Mutations in a minibinder against a hemerythrin-like protein

The target was a hemerythrin-like domain-containing protein from Gammaproteobacteria, possibly represented here by a single domain. Its binding site was a largely helical surface, with a hydrophobic patch bordered by acidic and polar side chains.

Target sequence: MIPLDTLKQQHQEIDELINVLSLLIPDEKARKSHIVEGLLKDLAKKVGDHLALEDDTLYKELLVHPDPELQRTARNFLSGSHELRRLFTDYVQHACKPNSKSKECEAFVKESQDLFEMLEKRIKFEESKFYPLAEKA

Starting minibinder, 68 residues: DDEEAASEIIDILAERYIRQLLKNGGLSPEEVKRKRRMFRIVLERIREDNVDVDDPEARYFFEIIAKA

Here is the predicted structure of the unmutated complex.
């Protein structure tokens, strides 16, 4: 059984964290703080858990589905899941520290914006297109 | 009980910040709801870190959210 209600709740929690972090990371004092470091670790854990649940439930079922459209979509999203995991692993290692130099910390702002945009696009596509399609399968 | 008491304190503090935000006016109900949720997220993180939620540094984060 595909836990679509759980998956949607995880999306909401991820969106909420992204919204807060998008306001805090552009501020230099905030992005170097212990509070933002903790929020980033929370986000990384939630994203990792969410992608693992999708891979273990949703995409496992759809990769062997007789509908070729669903199979193709599932392959694309599984490939994207693997890429997002690598990007988040690297991203967390680049997080600002209280003693980080400004140039390195400024690059983190752009990296955060790009990663959050990528994740939000995936979430929007999943809820508007992919989850309704998978529910009918 | 400690989790329930902590949650009540977070609710009280989030509402205090919302009341301050409403005094400034000009925000839609949806904007207020969104900022209330953001205040709660930051307060939960501060509590997880055993930091005093009335700490001046914590207020800095709330001002960023309020002005956004």
């Amino acid at each position: 059984m595909i836990p679509l209600d759980t998956l949607k709740q995880q999306h909401q929690e991820i969106d909420e964290l992204i919204n807060v972090l998008s306001l805090l990371i552009p501020d230099e004092k905030a992005r170097k703080s212990h509070i933002v470091e903790g929020l980033l670790k929370d986000l990384a854990k939630k994203v990792g858990d969410h992608l693992a649940l999708e891979d273990d439930t949703l995409y496992k079922e759809l990769l062997v589905h007789p509908d070729p459209e669903l199979q193709r979509t599932a392959r694309n999203f599984l490939s994207g899941s693997h890429e997002l995991r690598r990007l988040f692993t690297d991203y967390v290692q680049h997080a600002c520290k209280p003693n980080s130099k400004s140039k390195e910390c400024e690059a983190f702002v752009k990296e955060s914006q790009d990663l959050f945009e990528m994740l939000e696009k995936r979430i929007k596509f999943e809820e508007s297109k992919f989850y309704p399609l998978a529910e009918k399968a | 009980d400690d989790e329930e008491a902590a949650s009540e304190i977070i609710d009280i503090l989030a509402e205090r910040y919302i009341r301050q935000l409403l005094k400034n006016g000009g925000l839609s109900p949806e904007e207020v709801k969104r900022k209330r949720r953001m205040f709660r997220i930051v307060l939960e993180r501060i509590r997880e870190d055993n930091v005093d939620v009335d700490d001046p540094e914590a207020r800095y984060f709330f001002e960023i959210i309020a002005k956004a």

The target's V20, L23, L24, I35 and L39 formed the patch, and its E16, D27 and D42 lay around the edge. The binder faced them with its second and third helices. All structures and effects on binding described here are computed estimates, and none was measured. Each step mutated the template, meaning the best design so far, and was compared with it.

In the first step, R37->N/Y60->K was predicted to bind worse. On the binder's second helix, R37 had lain against target E16 in a salt bridge, whereas asparagine offered only a hydrogen bond. On the third helix, Y60 had hydrogen-bonded to target D27 and rested against D27 and K29, whereas lysine made just a salt bridge to D27. Both positions gave up packing, and either could have caused the decline.

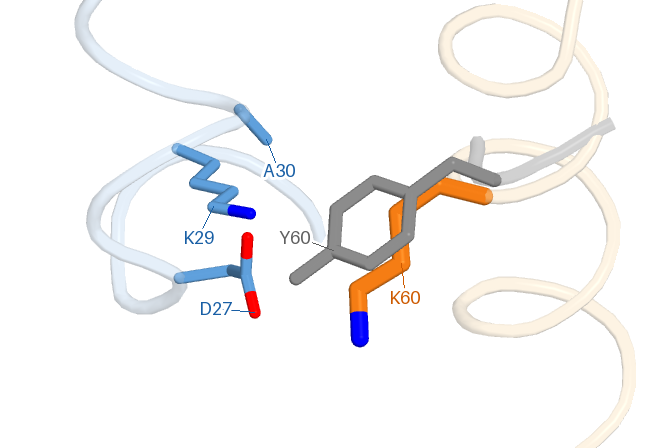
Y60->K beside target D27, K29 and A30, with the old side chain in gray, the new one in orange and target residues in blue. Here and below, any dashes link polar atoms that lie close in one sampled model; some don't hold up in repeat predictions, and the text doesn't count them.

Y60->R left computed binding about the same. Arginine replaced the hydrogen bond to target D27 with a salt bridge and still touched K29, while binder D49 took over from I46 against target I35. Charge pairing at this edge seemed a fair exchange for the aromatic ring. The template stayed as it was.

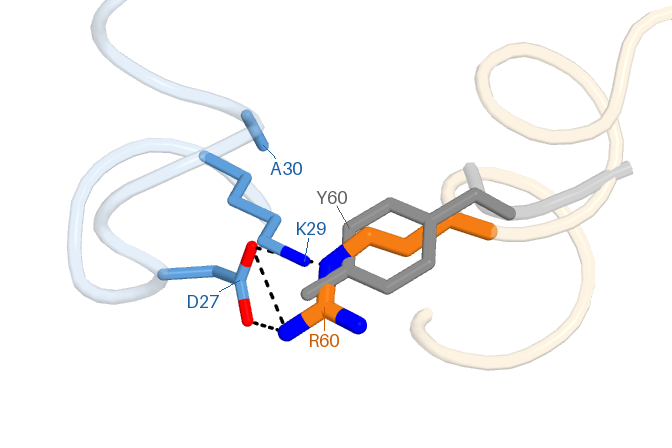
Y60->R with target D27, K29 and A30.

With I65->S, computed binding went down sharply. This third-helix isoleucine had only grazed target L23, and serine likewise grazed L23 and L24. Elsewhere, binder M38 lost target N19 and binder I64 lost L23, although R45 gained a hydrogen bond to the backbone of target G38. So large an effect from so marginal a contact suggested that I65 supported the binder's own fold, holding its neighbors in position.

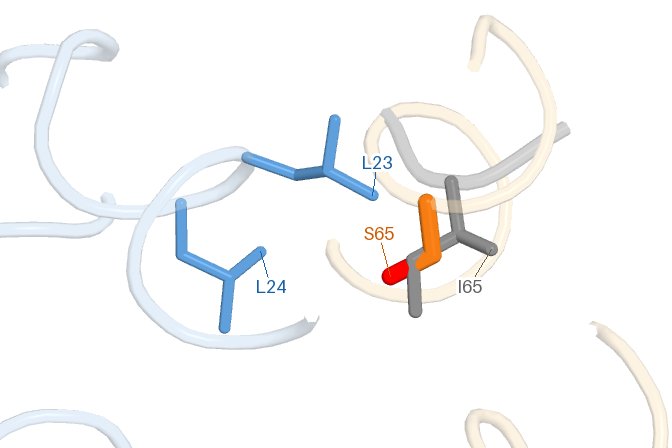
I65->S near target L23 and L24.

The pair R37->G/I41->Y was predicted to bind worse. Glycine had no lasting contact with the target. Tyrosine, one turn along the second helix, kept the isoleucine's contacts with target E16 and V20, reached L17 and hydrogen-bonded to E16. These additions did not rescue the pair, perhaps because glycine destabilizes helices or because the ring was too bulky.

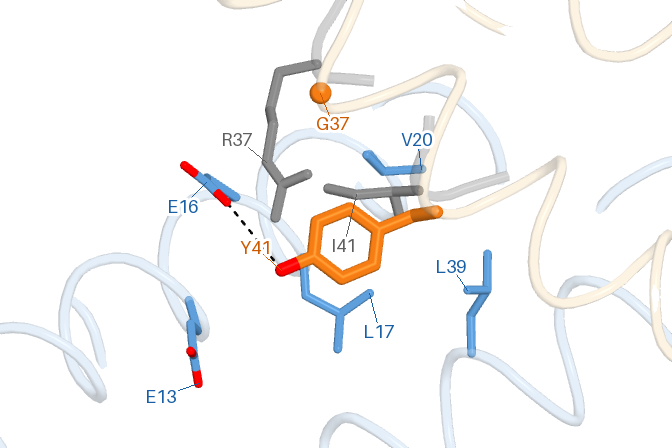
I41->Y and R37->G with target E16, L17, V20 and L39.

Computed binding went down with M38->R/I46->E, both on the second helix. Methionine had covered target N19, V20 and L23, and arginine retained only V20 and L23. Glutamate touched target I35 as isoleucine had. Each mutation brought a charge against hydrophobic surface, a plausible cost that could not be divided between them.

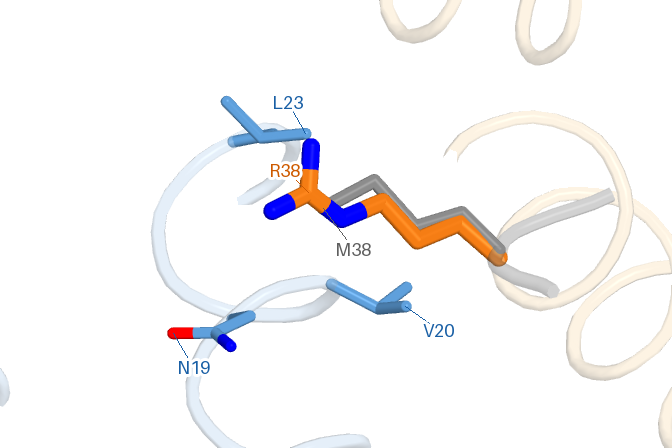
M38->R against target N19, V20 and L23.

A68->N made no appreciable difference to predicted binding and was not kept. The binder's terminal residue lay against target L23 before and after, so this loop position apparently had room for a larger, polar side chain.

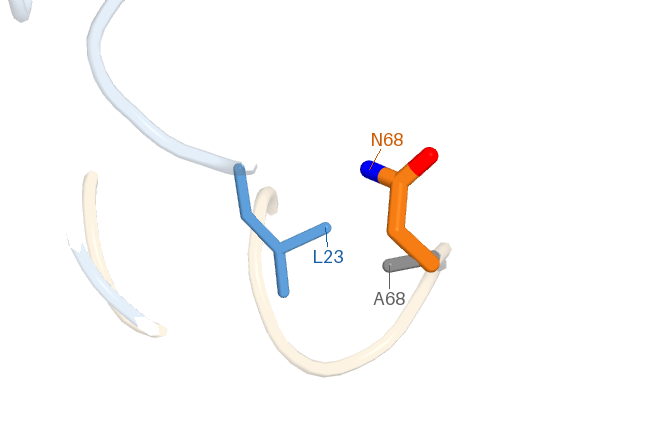
A68->N beside target L23.

For V42->M/Y60->F, computed binding also held level. Valine on the second helix had scarcely reached target V20, whereas methionine extended to V20, L24 and I35, and binder I46 lost its contact with I35. Phenylalanine, lacking the hydroxyl, gave up target D27 and lay against K29 and A30. The wider hydrophobic coverage brought no net benefit, and the pair was dropped.

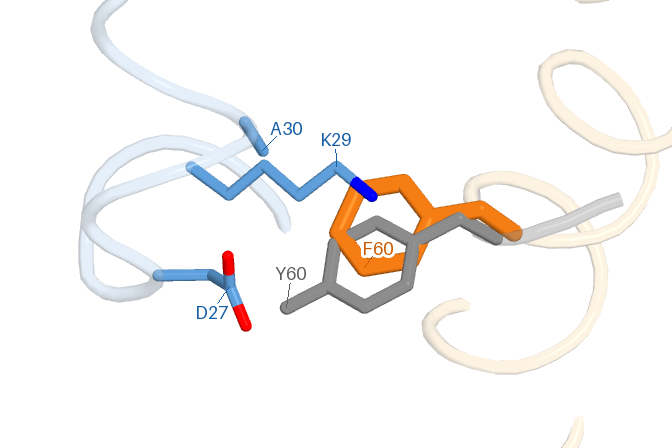
Y60->F with target D27, K29 and A30.

The I64->A variant was predicted to bind worse. From the third helix, isoleucine had spanned target L23, L24 and D27, but alanine only brushed L24. In this template, the larger side chain probably helped by covering the two leucines.

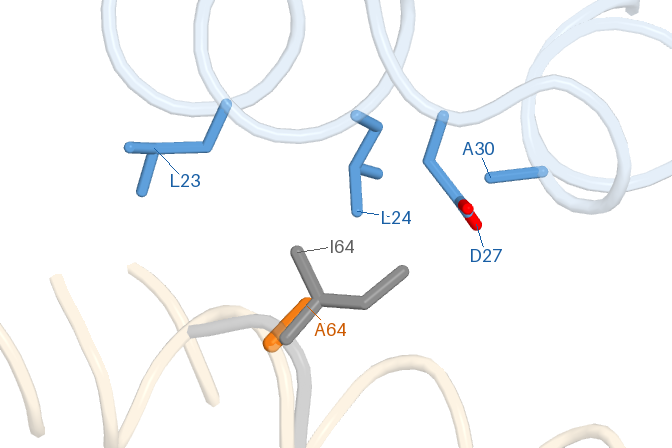
I64->A facing target L23, L24, D27 and A30.

Computed binding went down steeply with R37->W/I65->V. Tryptophan still lay against target E16, with a hydrogen bond in place of the salt bridge. Valine remained at the fringe of target L23, and binder R45 again bonded to the backbone of target G38. These modest changes hardly explained the size of the drop. Its resemblance to I65->S cast suspicion on position 65, although the tryptophan could not be excluded.

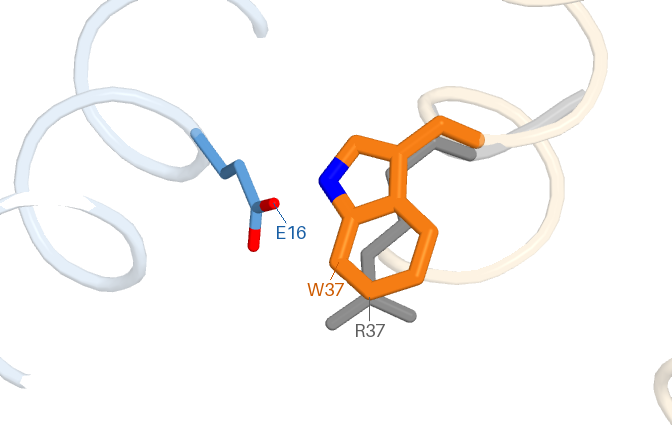
R37->W beside target E16.

I41->R/A68->T gave a design predicted to bind worse. Arginine left target E16 and V20 for L17 and L39. Threonine kept the terminal contact with target L23, but binder I64 lost its own. Since position 68 had tolerated asparagine, the arginine was the likelier cause.

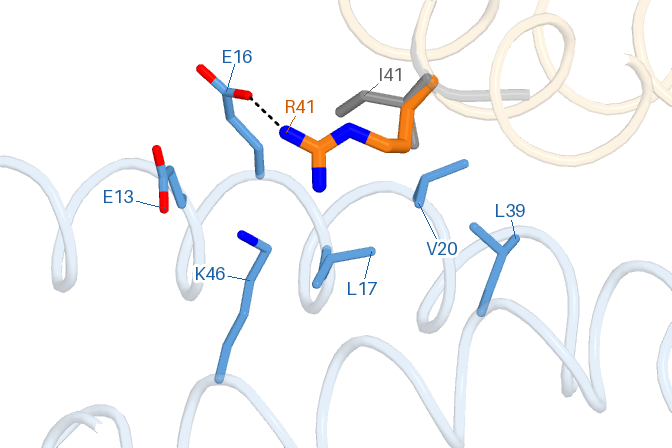
I41->R among target E16, L17, V20, L39 and K46.

Taken alone, I41->R also sent computed binding down. Here arginine formed a salt bridge with target E16 and touched L17, but it abandoned V20 and approached the like charge of target K46. The new ion pair apparently could not repay the lost hydrophobic contact and the nearby repulsion.

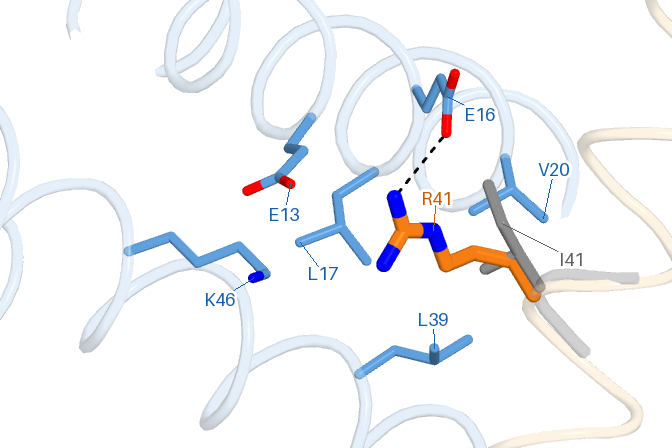
The single mutation I41->R with target E16, L17, V20 and K46.

The F61->A variant was predicted to bind better and became the template. On the third helix, phenylalanine had contacted target L24, A30, S33 and I35, of which alanine kept only L24. Other binder residues, however, gained contacts: V42 met target I35, which I46 released, and E57 settled against target S33 and hydrogen-bonded to the backbone of H34. The ring may have been propping the surfaces apart, so that removing it allowed a closer fit.

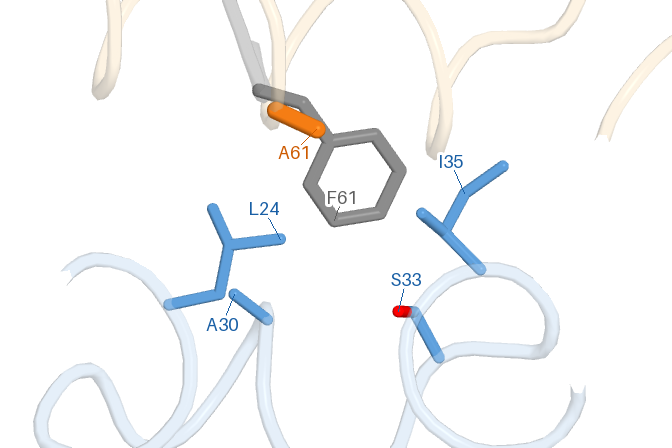
F61->A facing target L24, A30, S33 and I35.

On this new template, M38->N/E57->H left computed binding essentially unchanged and was not retained. Asparagine touched target V20 but lost N19 and L23. Histidine, on the third helix, kept target S33 but lost H34 and the backbone hydrogen bond, and binder V42 parted from target I35. The contacts did not explain why these losses cost so little.

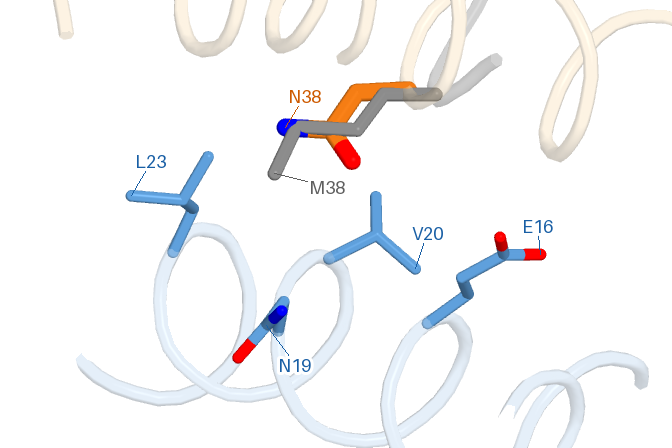
M38->N with target E16, N19, V20 and L23.

E57->N was predicted to bind about as well as the template, which stayed in place. The shorter, neutral side chain still rested on target S33 and H34 without bonding to the backbone. Neither that hydrogen bond nor the negative charge appeared necessary.

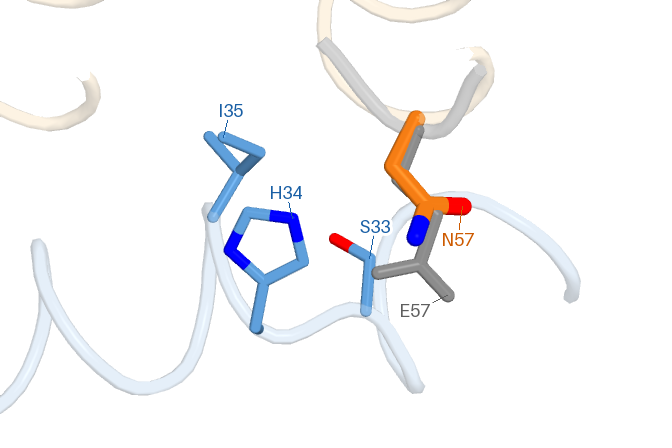
E57->N beside target S33, H34 and I35.

With G25->V/I41->V, computed binding stayed about level, and neither mutation was carried forward. Binder position 25 lay in a loop and made no stable target contact in either form. Valine at 41 preserved the contacts with target E16 and V20 and added L39, while binder R37 lost its salt bridge to E16. A smaller branched side chain thus seemed compatible with this part of the patch.

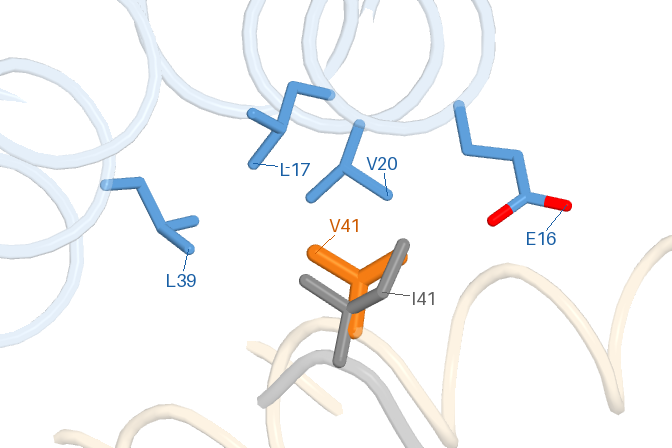
I41->V with target E16, L17, V20 and L39.

D49->E/Y60->F produced no clear shift in predicted binding, leaving the template unchanged. Aspartate on the second helix had only skimmed target H34, and the longer glutamate hydrogen-bonded to it. Phenylalanine lost the hydrogen bond to target D27 but, like tyrosine in this template, lay against D27, K29 and A30.

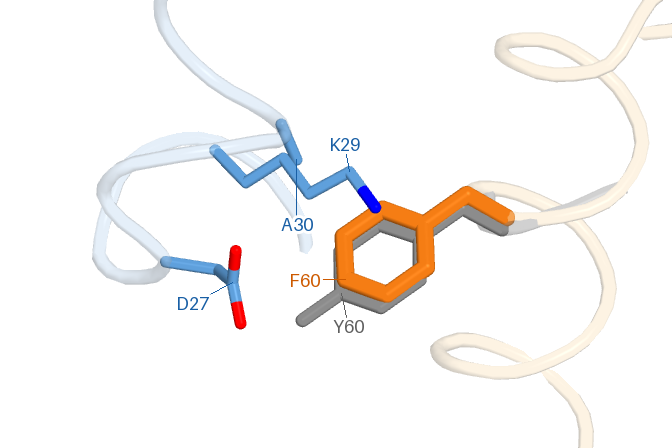
Y60->F, made together with D49->E, near target D27, K29 and A30.

Y60->F by itself was likewise neutral for computed binding and was set aside. The ring kept the same three target neighbors without bonding to D27. The hydroxyl therefore seemed dispensable, which implied that the glutamate's hydrogen bond in the preceding step had also added little.

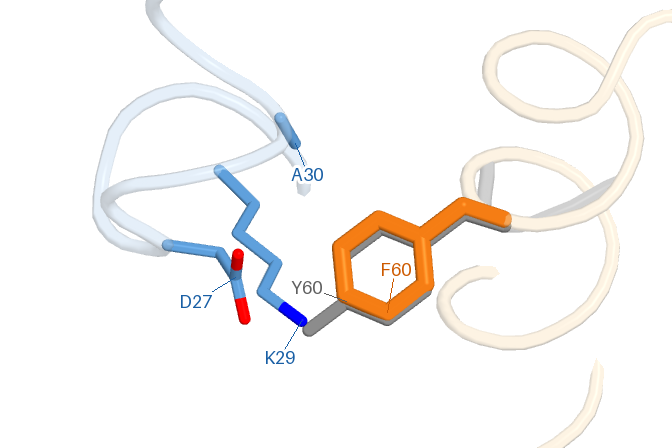
Y60->F alone against target D27, K29 and A30.

The combination D55->S/I64->A was predicted to bind much as the template did and was not adopted. In a binder loop, D55 had touched and hydrogen-bonded to target H34, whereas serine made no persistent contact. Alanine lost target L23 and L24 but kept D27, from which binder Y60 withdrew. Meanwhile, binder I46 regained target I35 and E57 gained a hydrogen bond to H34. This rearrangement may have offset the earlier cost of I64->A, although both the template and the accompanying mutation differed.

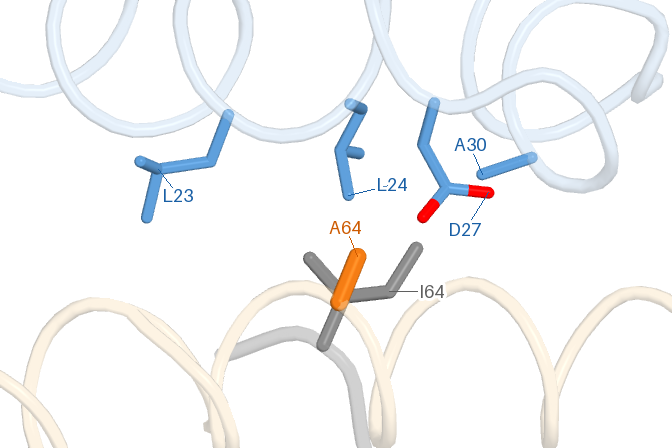
I64->A with target L23, L24, D27 and A30.

Computed binding went up with I41->V/Y60->R, and this design became the template. Valine again added target L39 to its contacts with E16 and V20, and binder R37 again lost its salt bridge to E16. Arginine exchanged the tyrosine's hydrogen bond and packing against target D27, K29 and A30 for a salt bridge with D27. Both mutations had appeared in neutral steps, so the gain may have depended on their combination or on the fit allowed by A61. Neither could be credited alone.

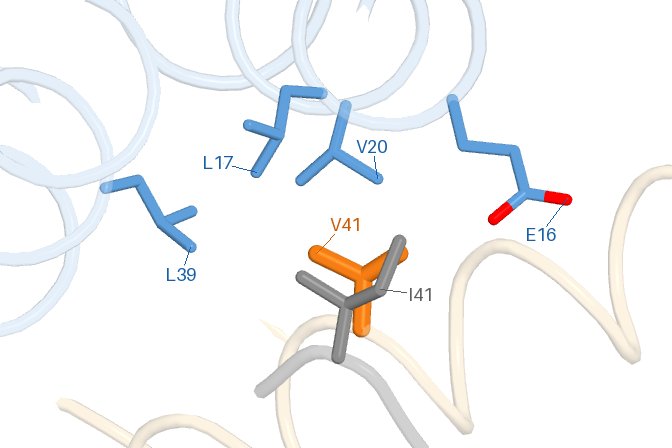
I41->V, made together with Y60->R, facing target E16, L17, V20 and L39.

The best design overall carried I41->V/Y60->R/F61->A. It was predicted to bind better than the starting design, and its interface was modelled with confidence.

Final sequence: DDEEAASEIIDILAERYIRQLLKNGGLSPEEVKRKRRMFRVVLERIREDNVDVDDPEARRAFEIIAKA

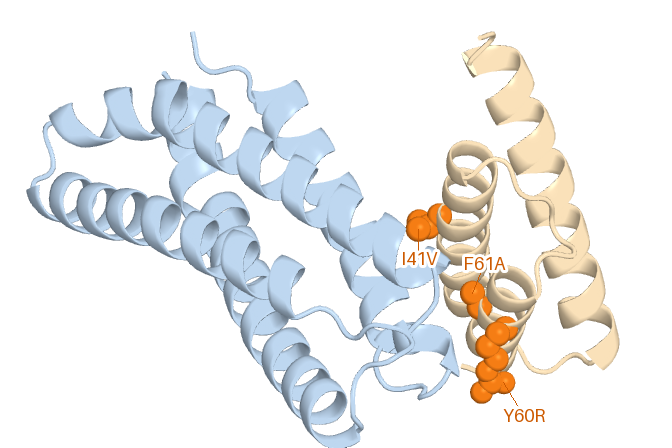
The whole final complex, with the target in pale blue, the binder in pale orange and side chains that differ from the start as orange spheres.

Taken together, the predictions favored covering the target's hydrophobic patch with nonpolar side chains of modest size. Binder M38 lay over target V20 and L23, V41 over V20 and L39, and I64 over L23 and L24, although smaller residues at 38 and 64 were tolerated in paired mutations. Position 41 suited valine or isoleucine, while arginine there was disfavored. Position 61, facing target L24, did better with alanine than with phenylalanine. Isoleucine was best left at 65 despite its slight contact, since both designs that replaced it were predicted to bind far worse.

Around the patch, the favored design paired binder R60 with target D27 and binder R45 with target D42. R45 also lay across target I35, G38 and L39, but was never mutated, so its importance was untested. Binder R37 rested on target E16, and every design replacing it fared worse, though always with a second mutation present and although its salt bridge appeared expendable. Binder D49, D55 and E57 surrounded target H34 with polar contacts that tolerated substitution. The changes to avoid were thus charge introduced over the patch, bulk at 61 and a smaller residue at 65, while extra hydrogen bonds at the rim offered little predicted benefit.